The target is the sulfur reduction protein DsrE.

Target sequence: MDSQRVKIAFLIITDDVQRATPGLVMATRLKVNRGADVRVLFFGPGVKLASSGAIDEQLTAMREAGLVPTACTANADQYGVRAEIDSRPIERLAAGAEVAAYATEGYTVLSF

Starting minibinder: SEQIEELFEILEEILEMAKEFDVGFTISPSSLEFIKKENPELYEMIMQYKKEFDEREAKKKKN

Structure prediction before any mutation:
Amino acid sequence: MDSQRVKIAFLIITDDVQRATPGLVMATRLKVNRGADVRVLFFGPGVKLASSGAIDEQLTAMREAGLVPTACTANADQYGVRAEIDSRPIERLAAGAEVAAYATEGYTVLSF
Amino acid sequence: SEQIEELFEILEEILEMAKEFDVGFTISPSSLEFIKKENPELYEMIMQYKKEFDEREAKKKKN
């Protein structure tokens, strides 16, 4: 049986790679070094960033750590980047439901 | 209690990284209330950084 792990969710809402990168690096580090229950959700302009190629190194690091980020389907459609998101190791979903689940499942939620 | 202590260690690491890269972040209101109640010193460190960061950003935008 797994021990109780810290639950932490990183919402990436910025389209600025410089602002997003610390959150993505920390999410990966926590998964690898502490075995935390980590979620990463791209939301709003963050979906555009995730589709752009600017954070592909961070996406690769997350995949290698066993951490698969999610992205808002509505935002992917809004920005016309559904195909770009789908070509990457990112799962699309309804972000409103996902954020609500973080609250009910006891995640500490940070936004970058 | 060990889980809570580990959470606070993680939040300190995130705060230190945010300072190093000069980036902002926010914490959900319910999580922030929990931190204020259980670790007021960490709460004050987070809020002080947010105040300082917001002041720096406001000055940049006025130029």

Nothing here was measured at the bench: structures and outcomes alike are computed predictions.

The first trial made the binder edits L11V and I14R, both in the first helix. L11 had rested against target L110, and I14 against target F10, M26 and L110. The result was a much poorer predicted binder, which could not be placed reliably on the target. Putting a charged arginine into that hydrophobic patch was probably costly, though the shorter valine may also have contributed.

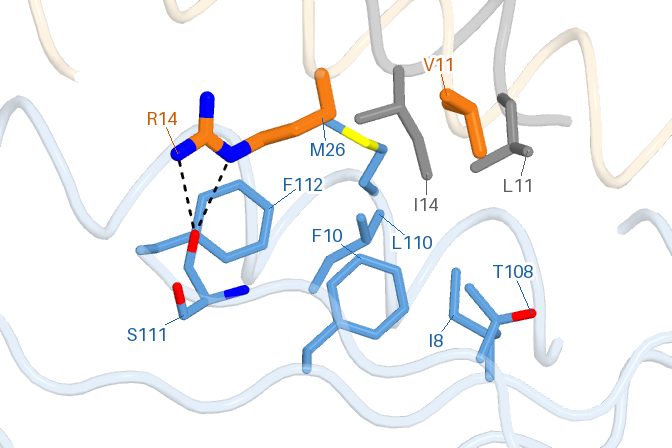
I14R and L11V near target F10, M26 and L110, with old side chains in gray, new ones in orange and target residues in blue. In every panel, a dashed line is a polar contact in that particular model; the text follows the consensus of the predictions, so the two can differ.

Trial 2 went back to the starting design with I10M and M17F. On the same helix, I10 had touched target V6, L30 and R34, while M17 had met target P22 and M26. This was a better predicted binder and became the parent, the design on which further edits were made. M10 kept the old contacts and added target I8 and A36, and F17 added target V25 and R29. Broader packing plausibly explains the gain, but neither edit can take the credit alone.

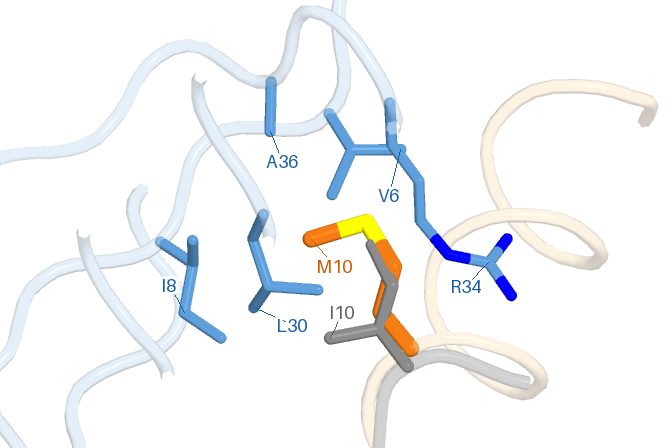
I10M among target V6, I8, L30, R34 and A36.

In trial 3, E2Q was paired with L11D. Binder E2 had no lasting contact with the target, whereas L11 lay against target L110. The pair gave a far poorer predicted binder, with no dependable docking arrangement. Aspartate is the likelier culprit, since a charge is expensive to shield from water beside a leucine.

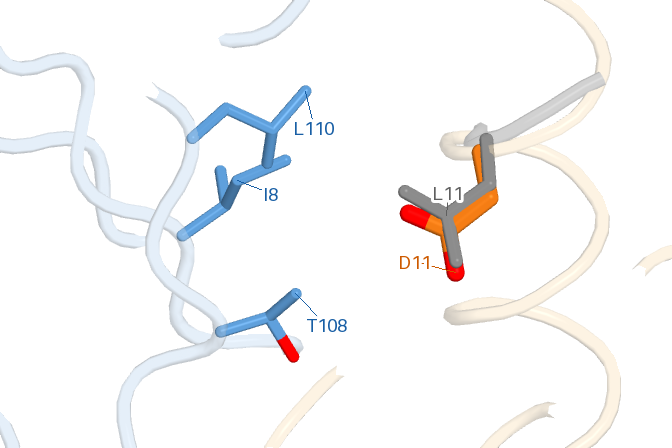
L11D, superimposed on the parent's pose, near target I8, T108 and L110.

Trial 4 combined E9M and F25L. Binder E9 had formed a salt bridge with target R34, and F25, in the loop after the first helix, had leaned on target L110 and F112. The variant was a much poorer predicted binder than the parent. Both new side chains only grazed those partners. Methionine cannot pair with a charge and leucine offers less surface than phenylalanine, so either loss could have mattered.

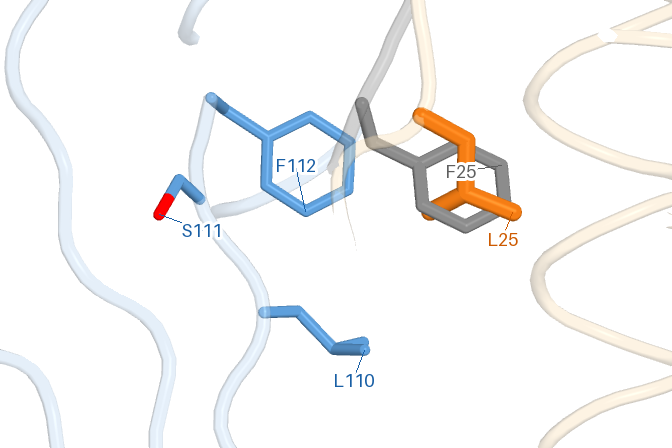
F25L beside target L110, S111 and F112.

Next came Q3H and L7V, near the start of the first helix, where Q3 had contacted target Q4 and L7 had touched target V6 and T108. This design was a considerably poorer predicted binder. H3 gained a hydrogen bond to the backbone of target Q4 and a contact with V6, but V7 no longer reached target T108. Valine's shorter reach and weaker preference for helices may have outweighed those gains.

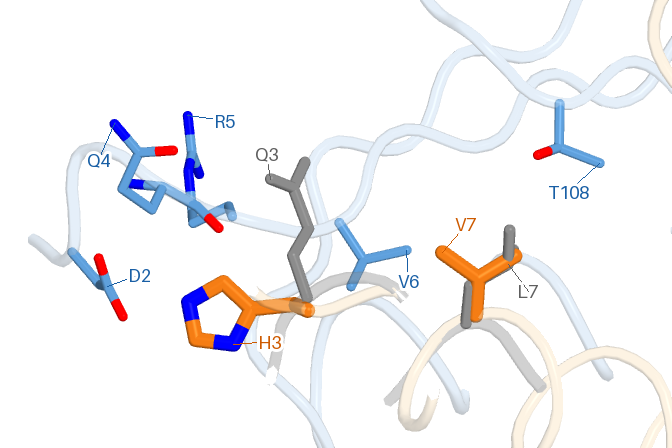
Q3H and L7V with target Q4, R5, V6 and T108.

Trial 6 introduced I14M and S28V. In the parent, I14 sat against target F10, L30 and L110, and the loop residue S28 shared a backbone hydrogen bond with target V109. A far poorer predicted binder emerged, with no trustworthy placement. Methionine is still hydrophobic and valine can make the same backbone bond, so the old contacts do not readily explain the loss.

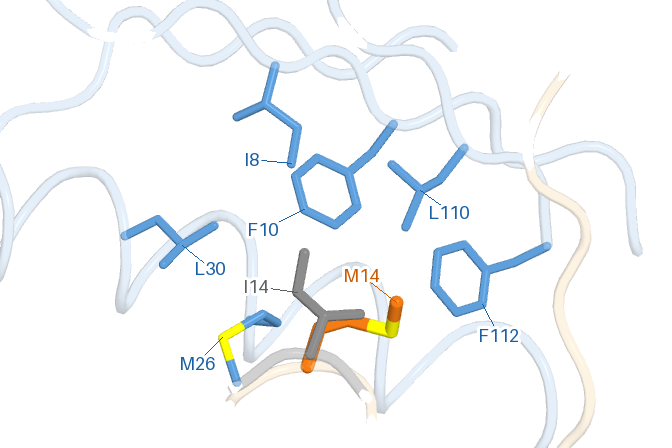
I14M near target F10, M26, L30 and L110.

The edits in trial 7 were M10V and T26W. Binder M10 had nestled among target V6, I8, L30, R34 and A36, while T26 was bonded backbone to backbone with target S111. Together they made a much poorer predicted binder. W26 kept the bond and added packing against target L110 and S111, but V10 fell short of target I8 and A36, and binder F25 lost target L110. An underfilled pocket and a disturbed loop are both plausible causes.

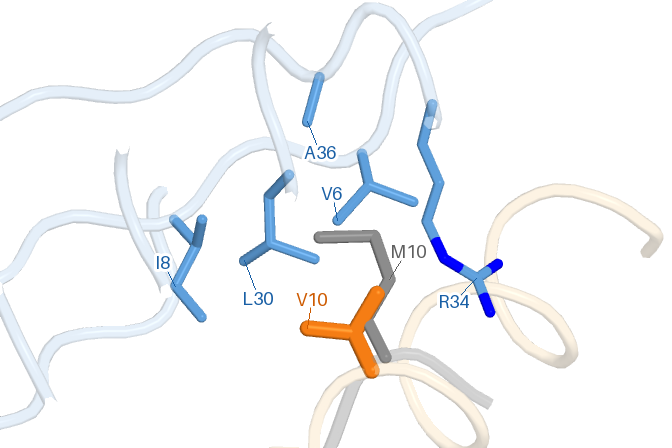
M10V surrounded by target V6, I8, L30, R34 and A36.

Trial 8 tried F17V with I27W. Binder F17 had covered target P22, V25, M26 and R29, whereas I27 only brushed target V109 and L110. The outcome was a far poorer predicted binder whose position on the target was uncertain. Valine may have given up the ring's packing without offering another interaction, or tryptophan may have been too bulky for the loop.

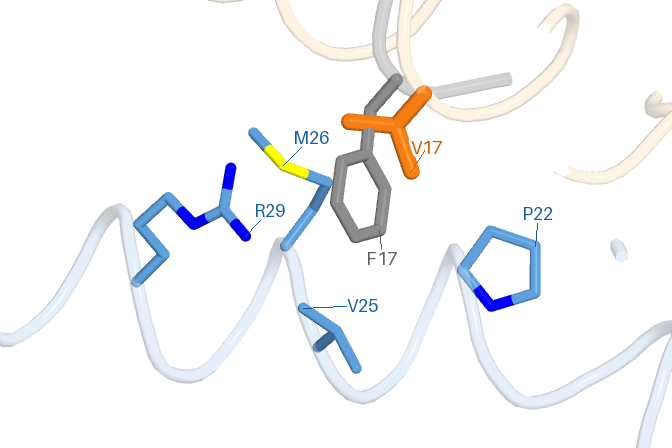
F17V opposite target P22, V25, M26 and R29.

In trial 9, the edits were Q3L and F25Y. Binder Q3 had touched target Q4, and F25 had lain across target L110 and F112. This variant was a better predicted binder and took over as the parent. L3 reached along target Q4, R5 and V6, while Y25 preserved the ring's contacts. The wider packing of leucine is the visible difference and a possible reason, although tyrosine may have helped too.

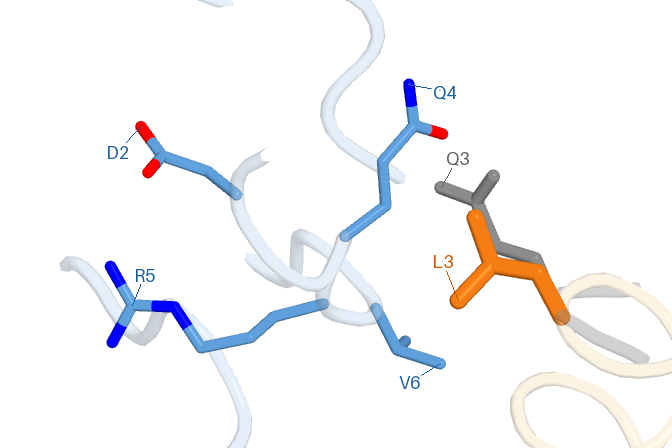
Q3L alongside target D2, Q4, R5 and V6.

Trial 10 put L11K together with V23I. In this parent, L11 made only glancing contact with target T108 and L110, and the loop residue V23 rested on target R19 and P22. The design was a much poorer predicted binder and had no reliable bound position. Lysine may be unwelcome near target L110, or isoleucine may have crowded the loop against the target helix.

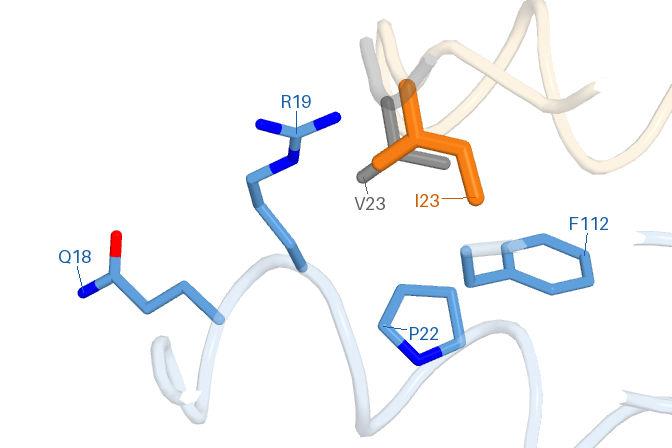
V23I near target Q18, R19, P22 and F112.

Trial 11 changed neighboring loop residues with V23K and G24K. V23 had met target R19 and P22, and G24 had just skimmed target F112. The double lysine variant was a far poorer predicted binder, again without a credible placement. Positive charge near target R19 could be repulsive, and replacing glycine may have restricted a bend that the loop needed.

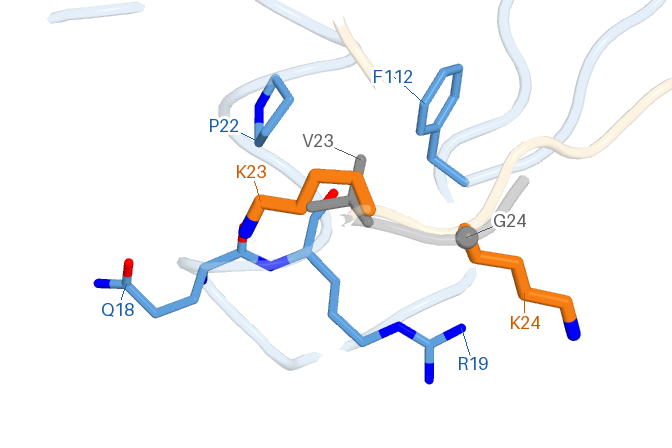
V23K and G24K, overlaid on the parent's pose, by target R19, P22 and F112.

I14F and S28Y followed in trial 12. Binder I14 had fitted among target F10, M26, L30 and L110, while S28 held its backbone bond to target V109. Compared with the parent, this was a much poorer predicted binder. Y28 retained the bond and packed against the target's L11 and V109. F14 picked up target F112 but lost F10 and L30, which suggests that the ring could not sit where isoleucine had.

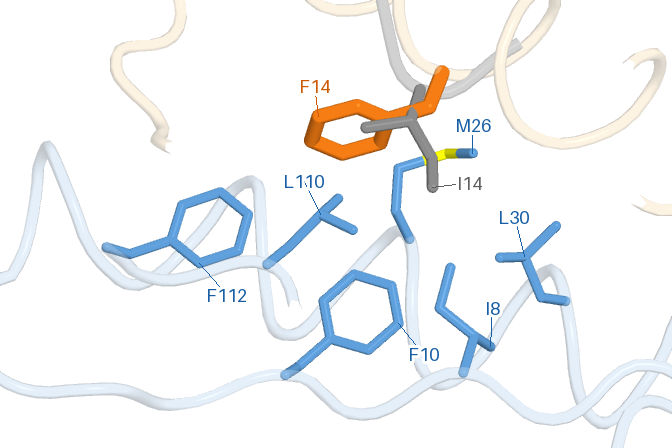
I14F with target F10, M26, L30, L110 and F112.

Trial 13 made E13Y and I27S. Binder E13 had touched target M26 and formed a salt bridge with target R34, and I27 had lightly contacted target V109 and L110. The edits produced a far poorer predicted binder. Y13 traded the salt bridge for a hydrogen bond to target R29, and S27 grazed target Y107 and T108. The binder also shifted, taking its L3 away from target Q4, R5 and V6. Either old residue may have helped keep the binder aligned.

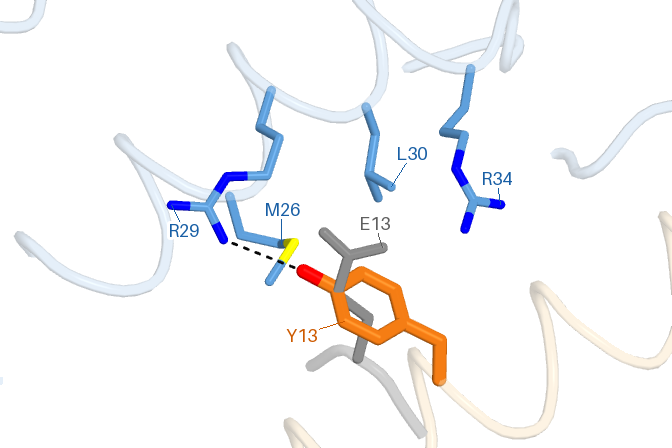
E13Y facing target M26, R29, L30 and R34.

In trial 14, V23L accompanied S28L. Binder V23 had contacted target R19 and P22, and S28 had bonded to the backbone of target V109. This was a considerably poorer predicted binder. Both leucines kept those interactions, with L23 also reaching target F112 and L28 packing against V109, while binder I14 lost target F10. These modest changes leave the large drop unexplained.

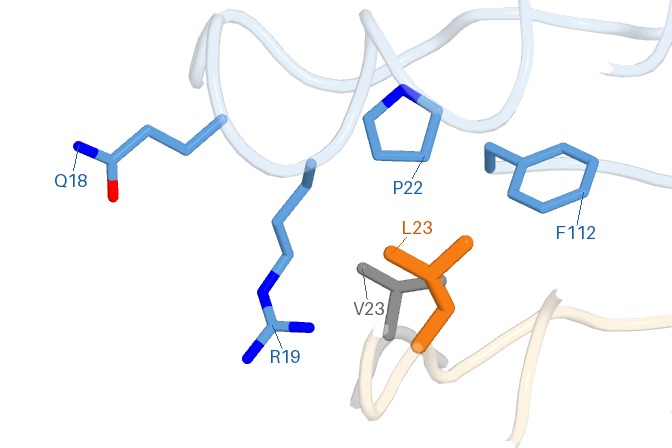
V23L beside target Q18, R19, P22 and F112.

Trial 15 tested L7Y and S31F. L7 had packed against target V6, I8 and T108. S31, in the binder's second helix, had touched target T108 and hydrogen bonded to the backbone of V109. The variant proved a much poorer predicted binder. Y7 gained a hydrogen bond to target T108 but lost I8, and F31 lay over target G106, Y107 and T108 without the bond to V109. The rings may have displaced interactions worth more than those they added.

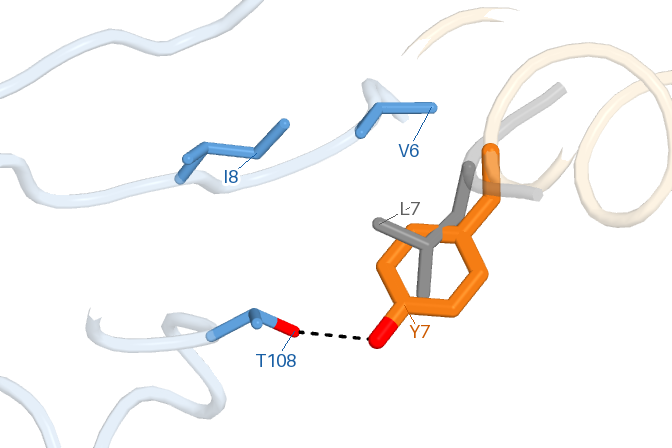
L7Y next to target V6, I8 and T108.

Trial 16 brought in F17D and S31N. Binder F17 had spread over target P22, V25, M26 and R29, and S31 had met target T108 and the backbone of V109. The pair yielded a better predicted binder, which became the parent. D17 stayed against target M26 and formed a salt bridge with R29, while N31 kept serine's interactions. Binder F21 now reached target V25 and M26, and binder V23 reached target F112. The charge pair may have paid off because F21 took over some of the packing, though a contribution from N31 cannot be excluded.

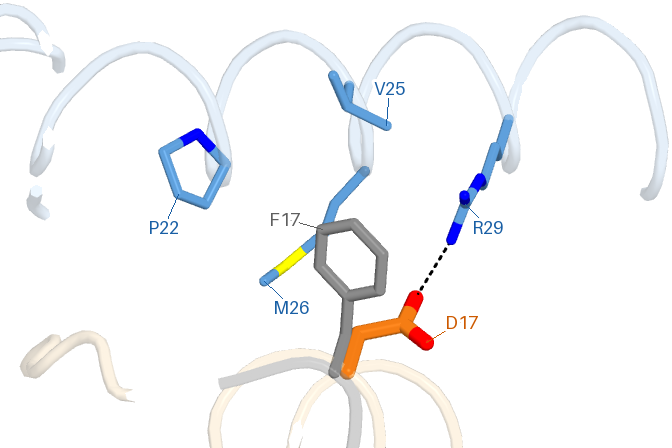
F17D across from target P22, V25, M26 and R29.

Trial 17 applied L3V and F21V. Binder L3 had run along target Q4, R5 and V6, and F21 had rested on target P22, V25 and M26. What resulted was a far poorer predicted binder that could not be docked with confidence. Shortening both side chains probably removed useful packing at the ends of the first helix.

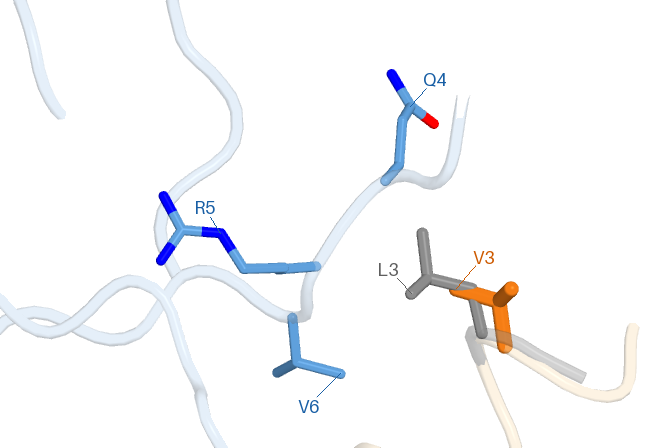
L3V, placed on the parent's pose, near target Q4, R5 and V6.

The best design overall came from trial 16 and was a far better predicted binder than the start. Relative to the starting sequence, it carried Q3L, I10M, M17D, F25Y and S31N.

Final minibinder: SELIEELFEMLEEILEDAKEFDVGYTISPSNLEFIKKENPELYEMIMQYKKEFDEREAKKKKN

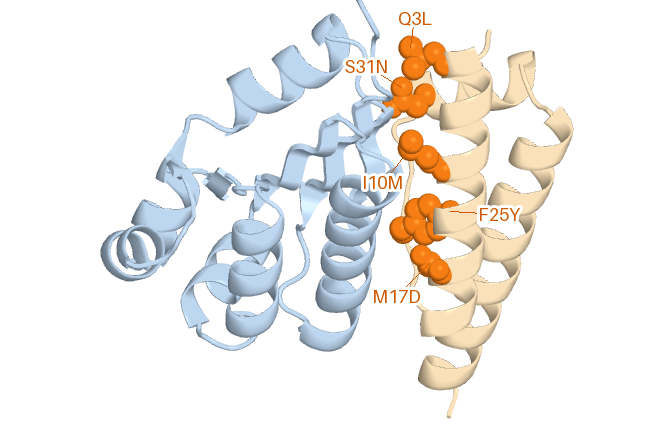
The final complex, with the target in pale blue, the binder in pale orange and side chains that differ from the start as orange spheres.

Because the edits came in pairs, the preferences at single positions remain inferences. Along the binder's first helix, the predictions favored a hydrophobic face with enough reach: leucines at 3 and 7 around target V6, methionine at 10 extending to target I8 and A36, isoleucine at 14 against target L30 and L110, and phenylalanine at 21 over target P22, V25 and M26. Beside that face they favored acidic side chains, with binder E9 and E13 pairing with target R34, and binder D17 with target R29.

In the binder's loop, the favored arrangement kept valine at 23, glycine at 24 and an aromatic ring at 25 against target L110 and F112. The backbones of binder T26 and S28 bonded to the target strand at S111 and V109, supported by a small polar side chain at binder position 31.

The predictions disfavored designs that put charge at binder position 11 or 14, lysines at 23 and 24, or valine in place of the longer side chains of the first helix. Designs that gave up a salt bridge to target R34, or added hydrophobic bulk at binder position 23, 26, 27, 28 or 31, were also poorer predicted binders, even when the larger residue made new contacts.